Student: How does a small protein grip a surface that mixes histidines, glutamines and charged loops with scattered hydrophobic side chains? That is the problem at this site on a Cystobacterineae protein containing a prolyl 4-hydroxylase alpha subunit Fe(2+) 2OG dioxygenase domain.

The target: MIRATAKSSPGSPATSSPRPERPSGFFITDYADSIFGPVPSPKPEVFPASATAWTRLASVSEALHATLRREFIEGGRVPHLCLTDALFPERAEALHQALRDARFVRHHHGPYPLHIAPLHQQEPSALTDFCAWLKSADGAAFHAALVGWPEPLETRQVQVSRMDVGEFFPEHRDTDEEGLAVVYNFTRPWEDRFGGVLTFRHPEVDADMMRVPPLFNSVFIFRARGAPHRVTEWTSEARGHQRYSVTAFILAKR

The starting minibinder: MRIPTDEEYEEMLELVFEVAEEAGFDVEELEELRDLLKLEDDDEKAWLDEDGDKKVYSLMIAKPDGSIVFVDVTKDGDDATLEYEVEEN

Computed backbone of the complex, before any changes:
Amino acid sequence: MIRATAKSSPGSPATSSPRPERPSGFFITDYADSIFGPVPSPKPEVFPASATAWTRLASVSEALHATLRREFIEGGRVPHLCLTDALFPERAEALHQALRDARFVRHHHGPYPLHIAPLHQQEPSALTDFCAWLKSADGAAFHAALVGWPEPLETRQVQVSRMDVGEFFPEHRDTDEEGLAVVYNFTRPWEDRFGGVLTFRHPEVDADMMRVPPLFNSVFIFRARGAPHRVTEWTSEARGHQRYSVTAFILAKR
Amino acid sequence: MRIPTDEEYEEMLELVFEVAEEAGFDVEELEELRDLLKLEDDDEKAWLDEDGDKKVYSLMIAKPDGSIVFVDVTKDGDDATLEYEVEEN
Repeated sequence: MIRATAKSSPGSPATSSPRPERPSGFFITDYADSIFGPVPSPKPEVFPASATAWTRLASVSEALHATLRREFIEGGRVPHLCLTDALFPERAEALHQALRDARFVRHHHGPYPLHIAPLHQQEPSALTDFCAWLKSADGAAFHAALVGWPEPLETRQVQVSRMDVGEFFPEHRDTDEEGLAVVYNFTRPWEDRFGGVLTFRHPEVDADMMRVPPLFNSVFIFRARGAPHRVTEWTSEARGHQRYSVTAFILAKR
Repeated sequence: MRIPTDEEYEEMLELVFEVAEEAGFDVEELEELRDLLKLEDDDEKAWLDEDGDKKVYSLMIAKPDGSIVFVDVTKDGDDATLEYEVEEN
């Protein structure tokens, strides 16, 4: 499913923020007709075979893949792609359980009042397998190919995070280097009143320009260079629930 | 705040040992610190936060024995400070 974050005009049911409302699948016909001339036939893309163990995105048609690449580029000031049903359901469920069972530590130092799971201190699980894939050359190549990134990328860091009530990510930018931030969300349940919303700041005014809820089994991929953002507080309304995410920073080789 | 470049990461490590030496760490203490900061994998997290001339480096290293090393190194003009701790289990 492809989702727009812009606010609708009066009389339209669409909203400016993403919302959990669709069953599985991709919705490739949301775009207005392109004003571009004929596009050369895209070259066949071969995703790494290892990706087929995690996601049906590795098996999408060339037509759908072309749409995803176009959606990424046309994401505005921050090129991005937001997809629901990112991983096979059984993988997402196993990951959710592994996250609930994982060892998390409170990050006492630095600016982030949140919990991090140190991967070398976890028992083997769906989580450790998924993170190993994200760190691999195949994992990096898959995400670069999915959005049509023109250069080879490599995974620099994978972060597994949990937010409890009162925690947040203050405004920051991930890197000054080119590449992708890839955010997989495994938060369930989620409602607007829970917060935990990935929120990008407008570069010219003191206002938010894009809000990305942490929908279960969704992936949000964005151009990481110079994109200031924050994650809003996990509110007291979310008591008894946690926000879980797995983020890969897949950056240009130095 | 961001992920440091490789050069900035090496700068951070150099600063850690410079501050430790100025604080009077002997050879054994410096070697213990070097062992704590030794990396084997990708569970290391490093961040750089800049506020004018002030730089704060933050580092988290998860060790195989279940301990976690936290390091904060601050550079503010000619002044520098090092704080670190090891959390068990």

Tutor: Burying polar groups costs them their water, so a binder must offer hydrogen bonds in return while covering nonpolar patches. Every structure and outcome here is computed, and none is measured. Each variant is compared with the working design, the best so far.

Student: What happens with I3E and F70Y?

Tutor: The variant is a poorer predicted binder, with no reliable placement on the target. Binder Ile3 originally lies against target Phe249, and binder Phe70 against target His109. A charge beside Phe249 may be costly, but the tyrosine could also be responsible.

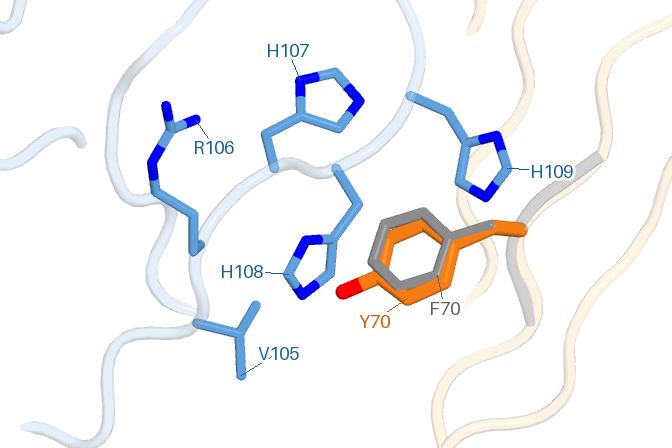
F70Y near target His107, His108 and His109, overlaid on the earlier pose, with the old side chain gray, the new one orange and target residues blue. The close-ups each come from a single predicted structure, whose polar contacts are dashed; the text counts only contacts that most of the models share.

Student: And I3M with K45F?

Tutor: That comes out far ahead in the prediction and becomes the working design. In the binder's opening loop, Met3 keeps isoleucine's contact with target Phe249 and backbone bond to target Asp174, and now also rests against Asp174. On the first strand, Phe45 gives up lysine's hydrogen bond to the target's Val158 backbone, but adds Ile116 to its contacts with Gln157 and Gln159. Better nonpolar coverage plausibly helps, though the swaps share the credit.

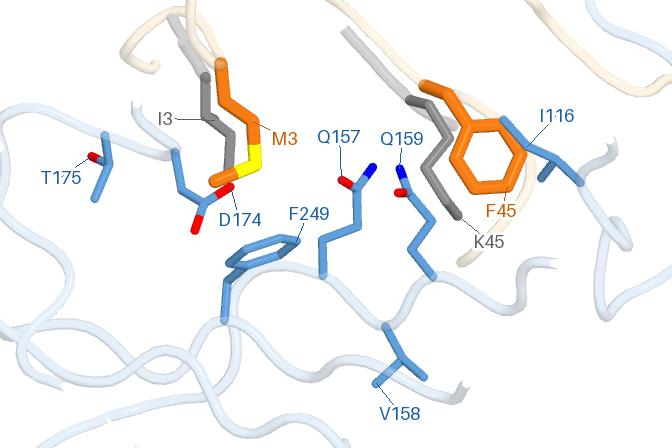
K45F and I3M with target Ile116, Gln157, Gln159, Asp174 and Phe249.

Student: What about M3I and P64K?

Tutor: The calculation disfavors them. Ile3 retains the backbone bond but loses the extra packing against target Asp174. Binder Pro64, in a loop, grazes target His120, whereas lysine finds no lasting partner. Either change could matter.

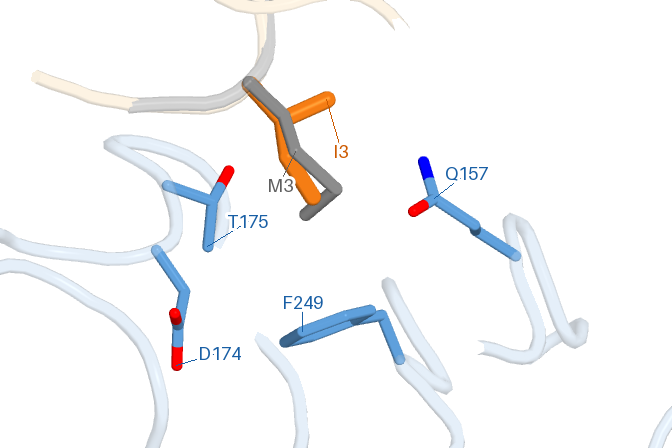
M3I with target Asp174 and Phe249.

Student: T5D plus A62N?

Tutor: This variant is far inferior by the score. Binder position 5 only skims the target either way. On the second strand, Ala62 nestles against target Pro118 and Gln121 and bonds through its backbone to His120. Asparagine keeps only Pro118, and binder Lys63 loses its backbone bond to Gln121, suggesting crowding.

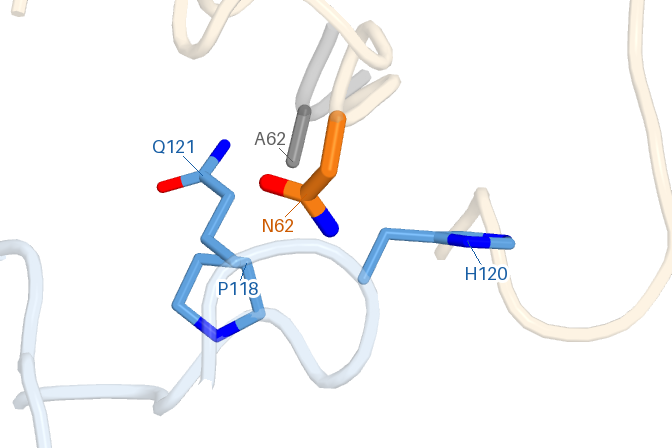
A62N with target Pro118, His120 and Gln121.

Student: What does E87M do?

Tutor: Predicted binding is essentially unchanged, so the working design stays. On the binder's last strand, glutamate brushes target His108 and methionine brushes target Val105, so the position seems peripheral.

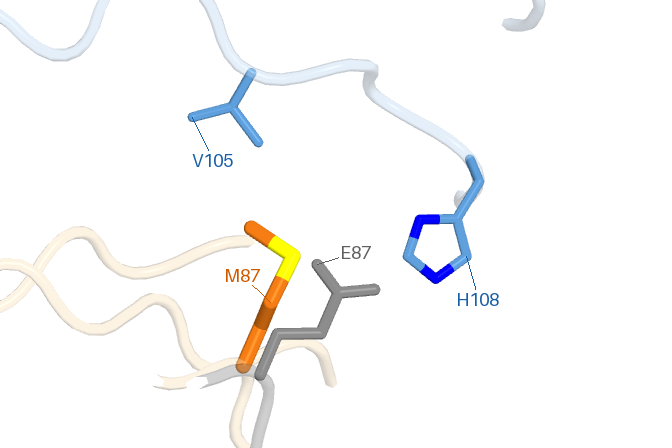
E87M with target Val105 and His108.

Student: And A62H?

Tutor: It is expected to reduce affinity sharply. Histidine reaches target Pro118 and His120 but loses Gln121, while binder Gly66 and Ser67 lose backbone bonds to target Arg103 and Gln121, respectively. Both larger replacements for Ala62 disturb nearby bonds, so I infer that space is tight.

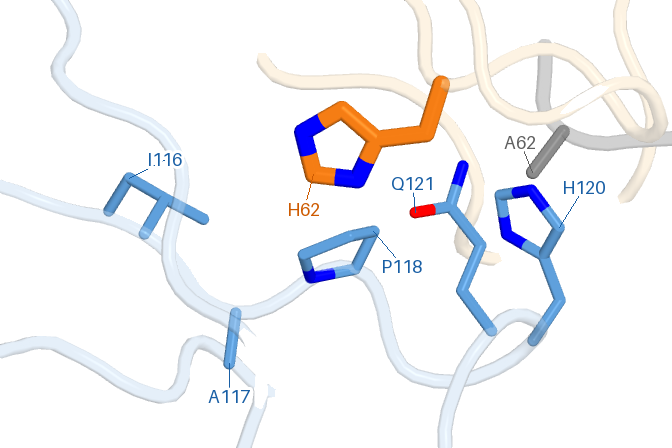
A62H with target Pro118, His120 and Gln121.

Student: How about D6M with E85Y?

Tutor: The pair comes out behind in the prediction. Methionine on the binder's helix gives up Asp6's light contact with target Arg254. On the last strand, Tyr85 keeps glutamate's hydrogen bond to target His109 and adds packing on Lys7, His108 and His109. Losing an acid near arginine may hurt, but the contacts don't settle it.

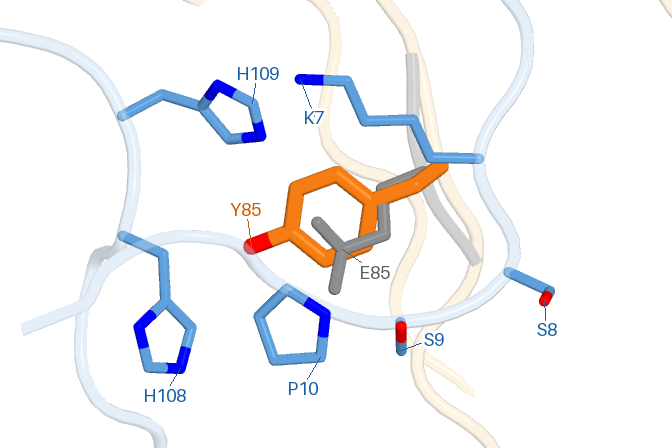
E85Y near target Lys7, His108 and His109, with the old binder superimposed on the new pose.

Student: M1Q and R2Q?

Tutor: They score about level with the working design, which stays. Gln1 loosens methionine's hold on target Tyr112 and His172. Gln2 gives up arginine's salt bridge to target Asp176, but escapes the like charge of Arg173 and hydrogen-bonds to Gln159, His172 and Asp174. Gains and losses may cancel.

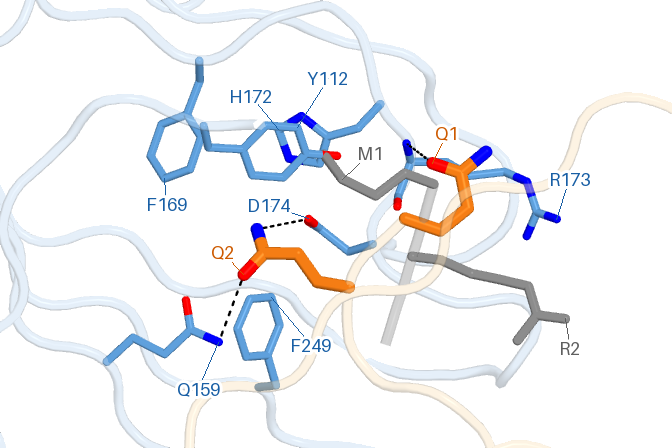
R2Q and M1Q with target Tyr112, Gln159, His172, Arg173 and Asp174.

Student: What of D43E with I68V?

Tutor: The calculation favors this variant, and both swaps carry forward. Binder Asp43, on the first strand, touches only target His120 in the preceding design. The longer glutamate also lies along Pro118 and Leu119 and bonds to the Leu119 backbone. On the third strand, Val68 keeps isoleucine's contact with target Val105. Extra reach is a plausible cause, though neither swap is tested alone.

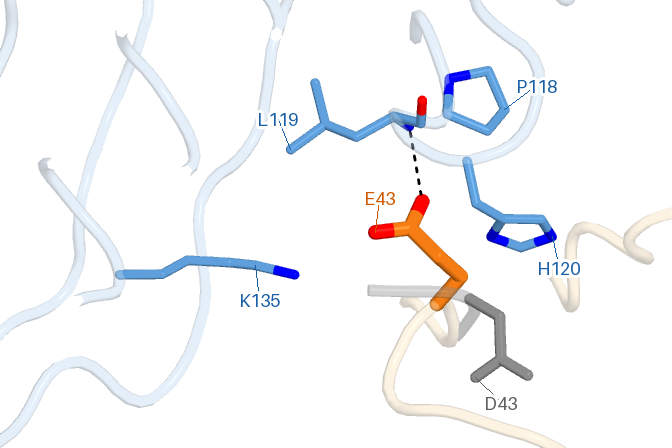
D43E with target Pro118, Leu119 and His120.

Student: R2M together with F45L?

Tutor: That gives a poorer predicted binder. Met2 trades the salt bridge with target Asp176 for packing on Asp174, Thr175, Phe249 and Leu251. Leu45 keeps target Ile116 but exchanges Gln157 for His107. The new packing may not repay the lost charge pair or aromatic ring.

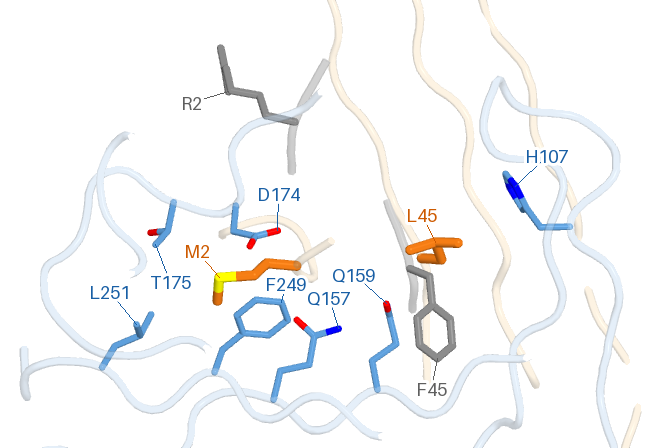
R2M and F45L near target His107, Gln157, Phe249 and Leu251, with the old binder superimposed on the new pose.

Student: And F70L alone?

Tutor: It is superior by the score and joins the working design. On the binder's third strand, Phe70 spans target His107, His108 and His109, while leucine touches only His107. The binder shifts, and its Met1 and Trp47 reach His109 as its Asp72 lets go. The smaller side chain may let the sheet settle more comfortably.

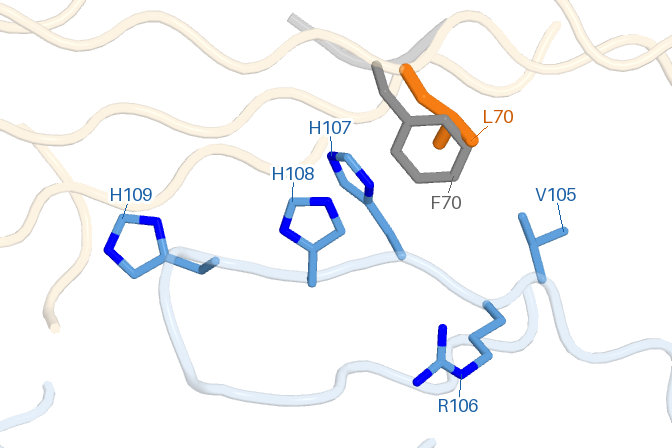
F70L with target His107, His108 and His109.

Student: What about E44P and D49N?

Tutor: They are strongly disfavored by the calculation. Both sit on the binder's first strand. Glu44's backbone bond to target Gln157 disappears, perhaps because proline lacks an amide hydrogen and strains strands. Asp49 touches target His109 and bonds to it through the backbone, whereas asparagine has no stable contact. The pose also moves, so the blame can't be divided.

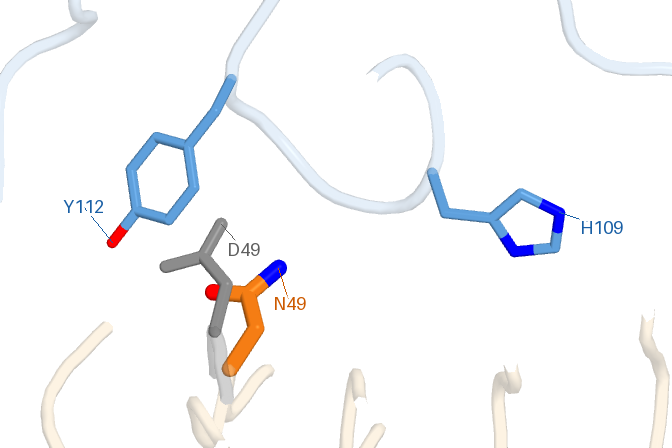
D49N with target His109 and Tyr112.

Student: S58T?

Tutor: This swap is expected to reduce affinity. Ser58, on the binder's second strand, hydrogen-bonds to target His109 and the His108 backbone. Threonine loses both bonds and leans on His107. The hydroxyl survives, but the added methyl probably spoils its placement.

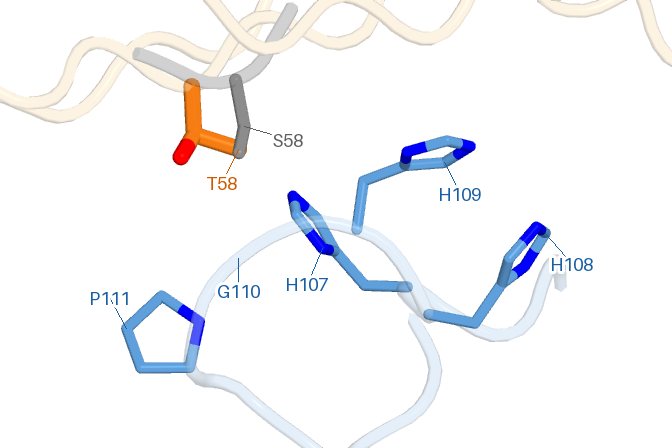
S58T with target His107, His108 and His109.

Student: L48I with D49N?

Tutor: The variant is inferior by the score. Binder position 48 loses a faint touch on target His109, and Asn49 leaves His109 to hydrogen-bond with target Tyr112. Both variants carrying Asn49 lose that histidine, which hints at a preference for aspartate, although each includes a second swap.

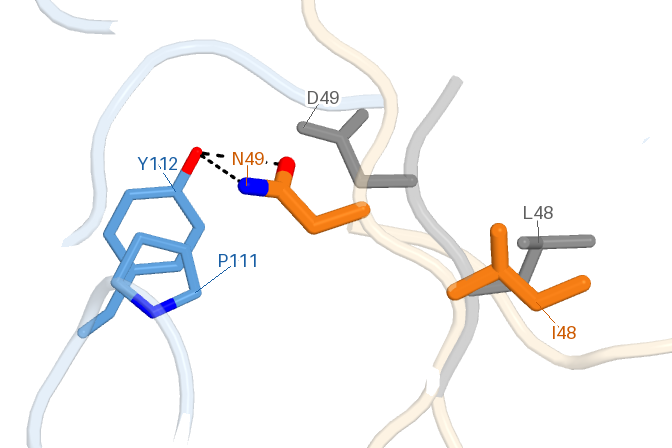
D49N and L48I near target Pro111 and Tyr112, with the old binder superimposed on the new pose.

Student: And E43D with L70F?

Tutor: These reversals come out behind in the prediction. Asp43 still hydrogen-bonds to the target loop but no longer lies along Pro118 and Leu119. Phe70 moves from target His107 to His108 and His109, and the shifted binder's Met1 and Trp47 lose His109. That fits the earlier result for leucine, without isolating position 43.

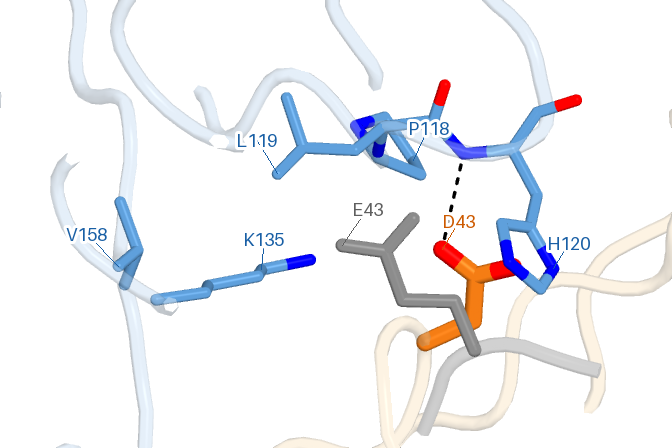
E43D with target Pro118, Leu119 and His120.

Student: Which design is best overall?

Tutor: The one carrying I3M, D43E, K45F, I68V and F70L. It is a far better predicted binder than the start, with a confidently modelled interface.

Its sequence: MRMPTDEEYEEMLELVFEVAEEAGFDVEELEELRDLLKLEDDEEFAWLDEDGDKKVYSLMIAKPDGSVVLVDVTKDGDDATLEYEVEEN

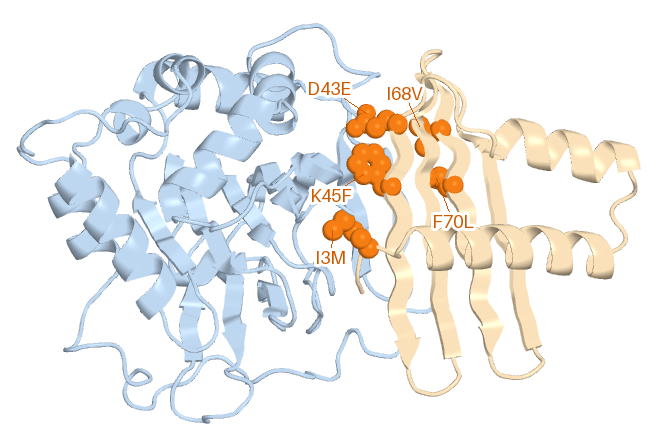
The final complex, with the target pale blue, the binder pale orange and side chains that differ from the start as orange spheres.

Student: So what does this target want?

Tutor: The predictions favor nonpolar coverage secured by well-placed hydrogen bonds. Binder Met3 covers target Phe249 and bonds through its backbone to Asp174, while binder Phe45, Trp47 and Met60 surround target Ile116. Binder Glu43 reaches along the target's Pro118 to His120 loop, and the binder's Arg2 and Asp6 pair with target Asp176 and Arg254. Support for the choices at 3, 43 and 45 comes only from paired swaps.

The clearest computed preferences concern size: alanine at binder position 62 beside target Pro118 and Gln121, serine at 58 beside target His109, and leucine at 70 against target His107. The calculations argue against added bulk at these positions and, less certainly, against glutamate at 3, proline at 44 and asparagine at 49.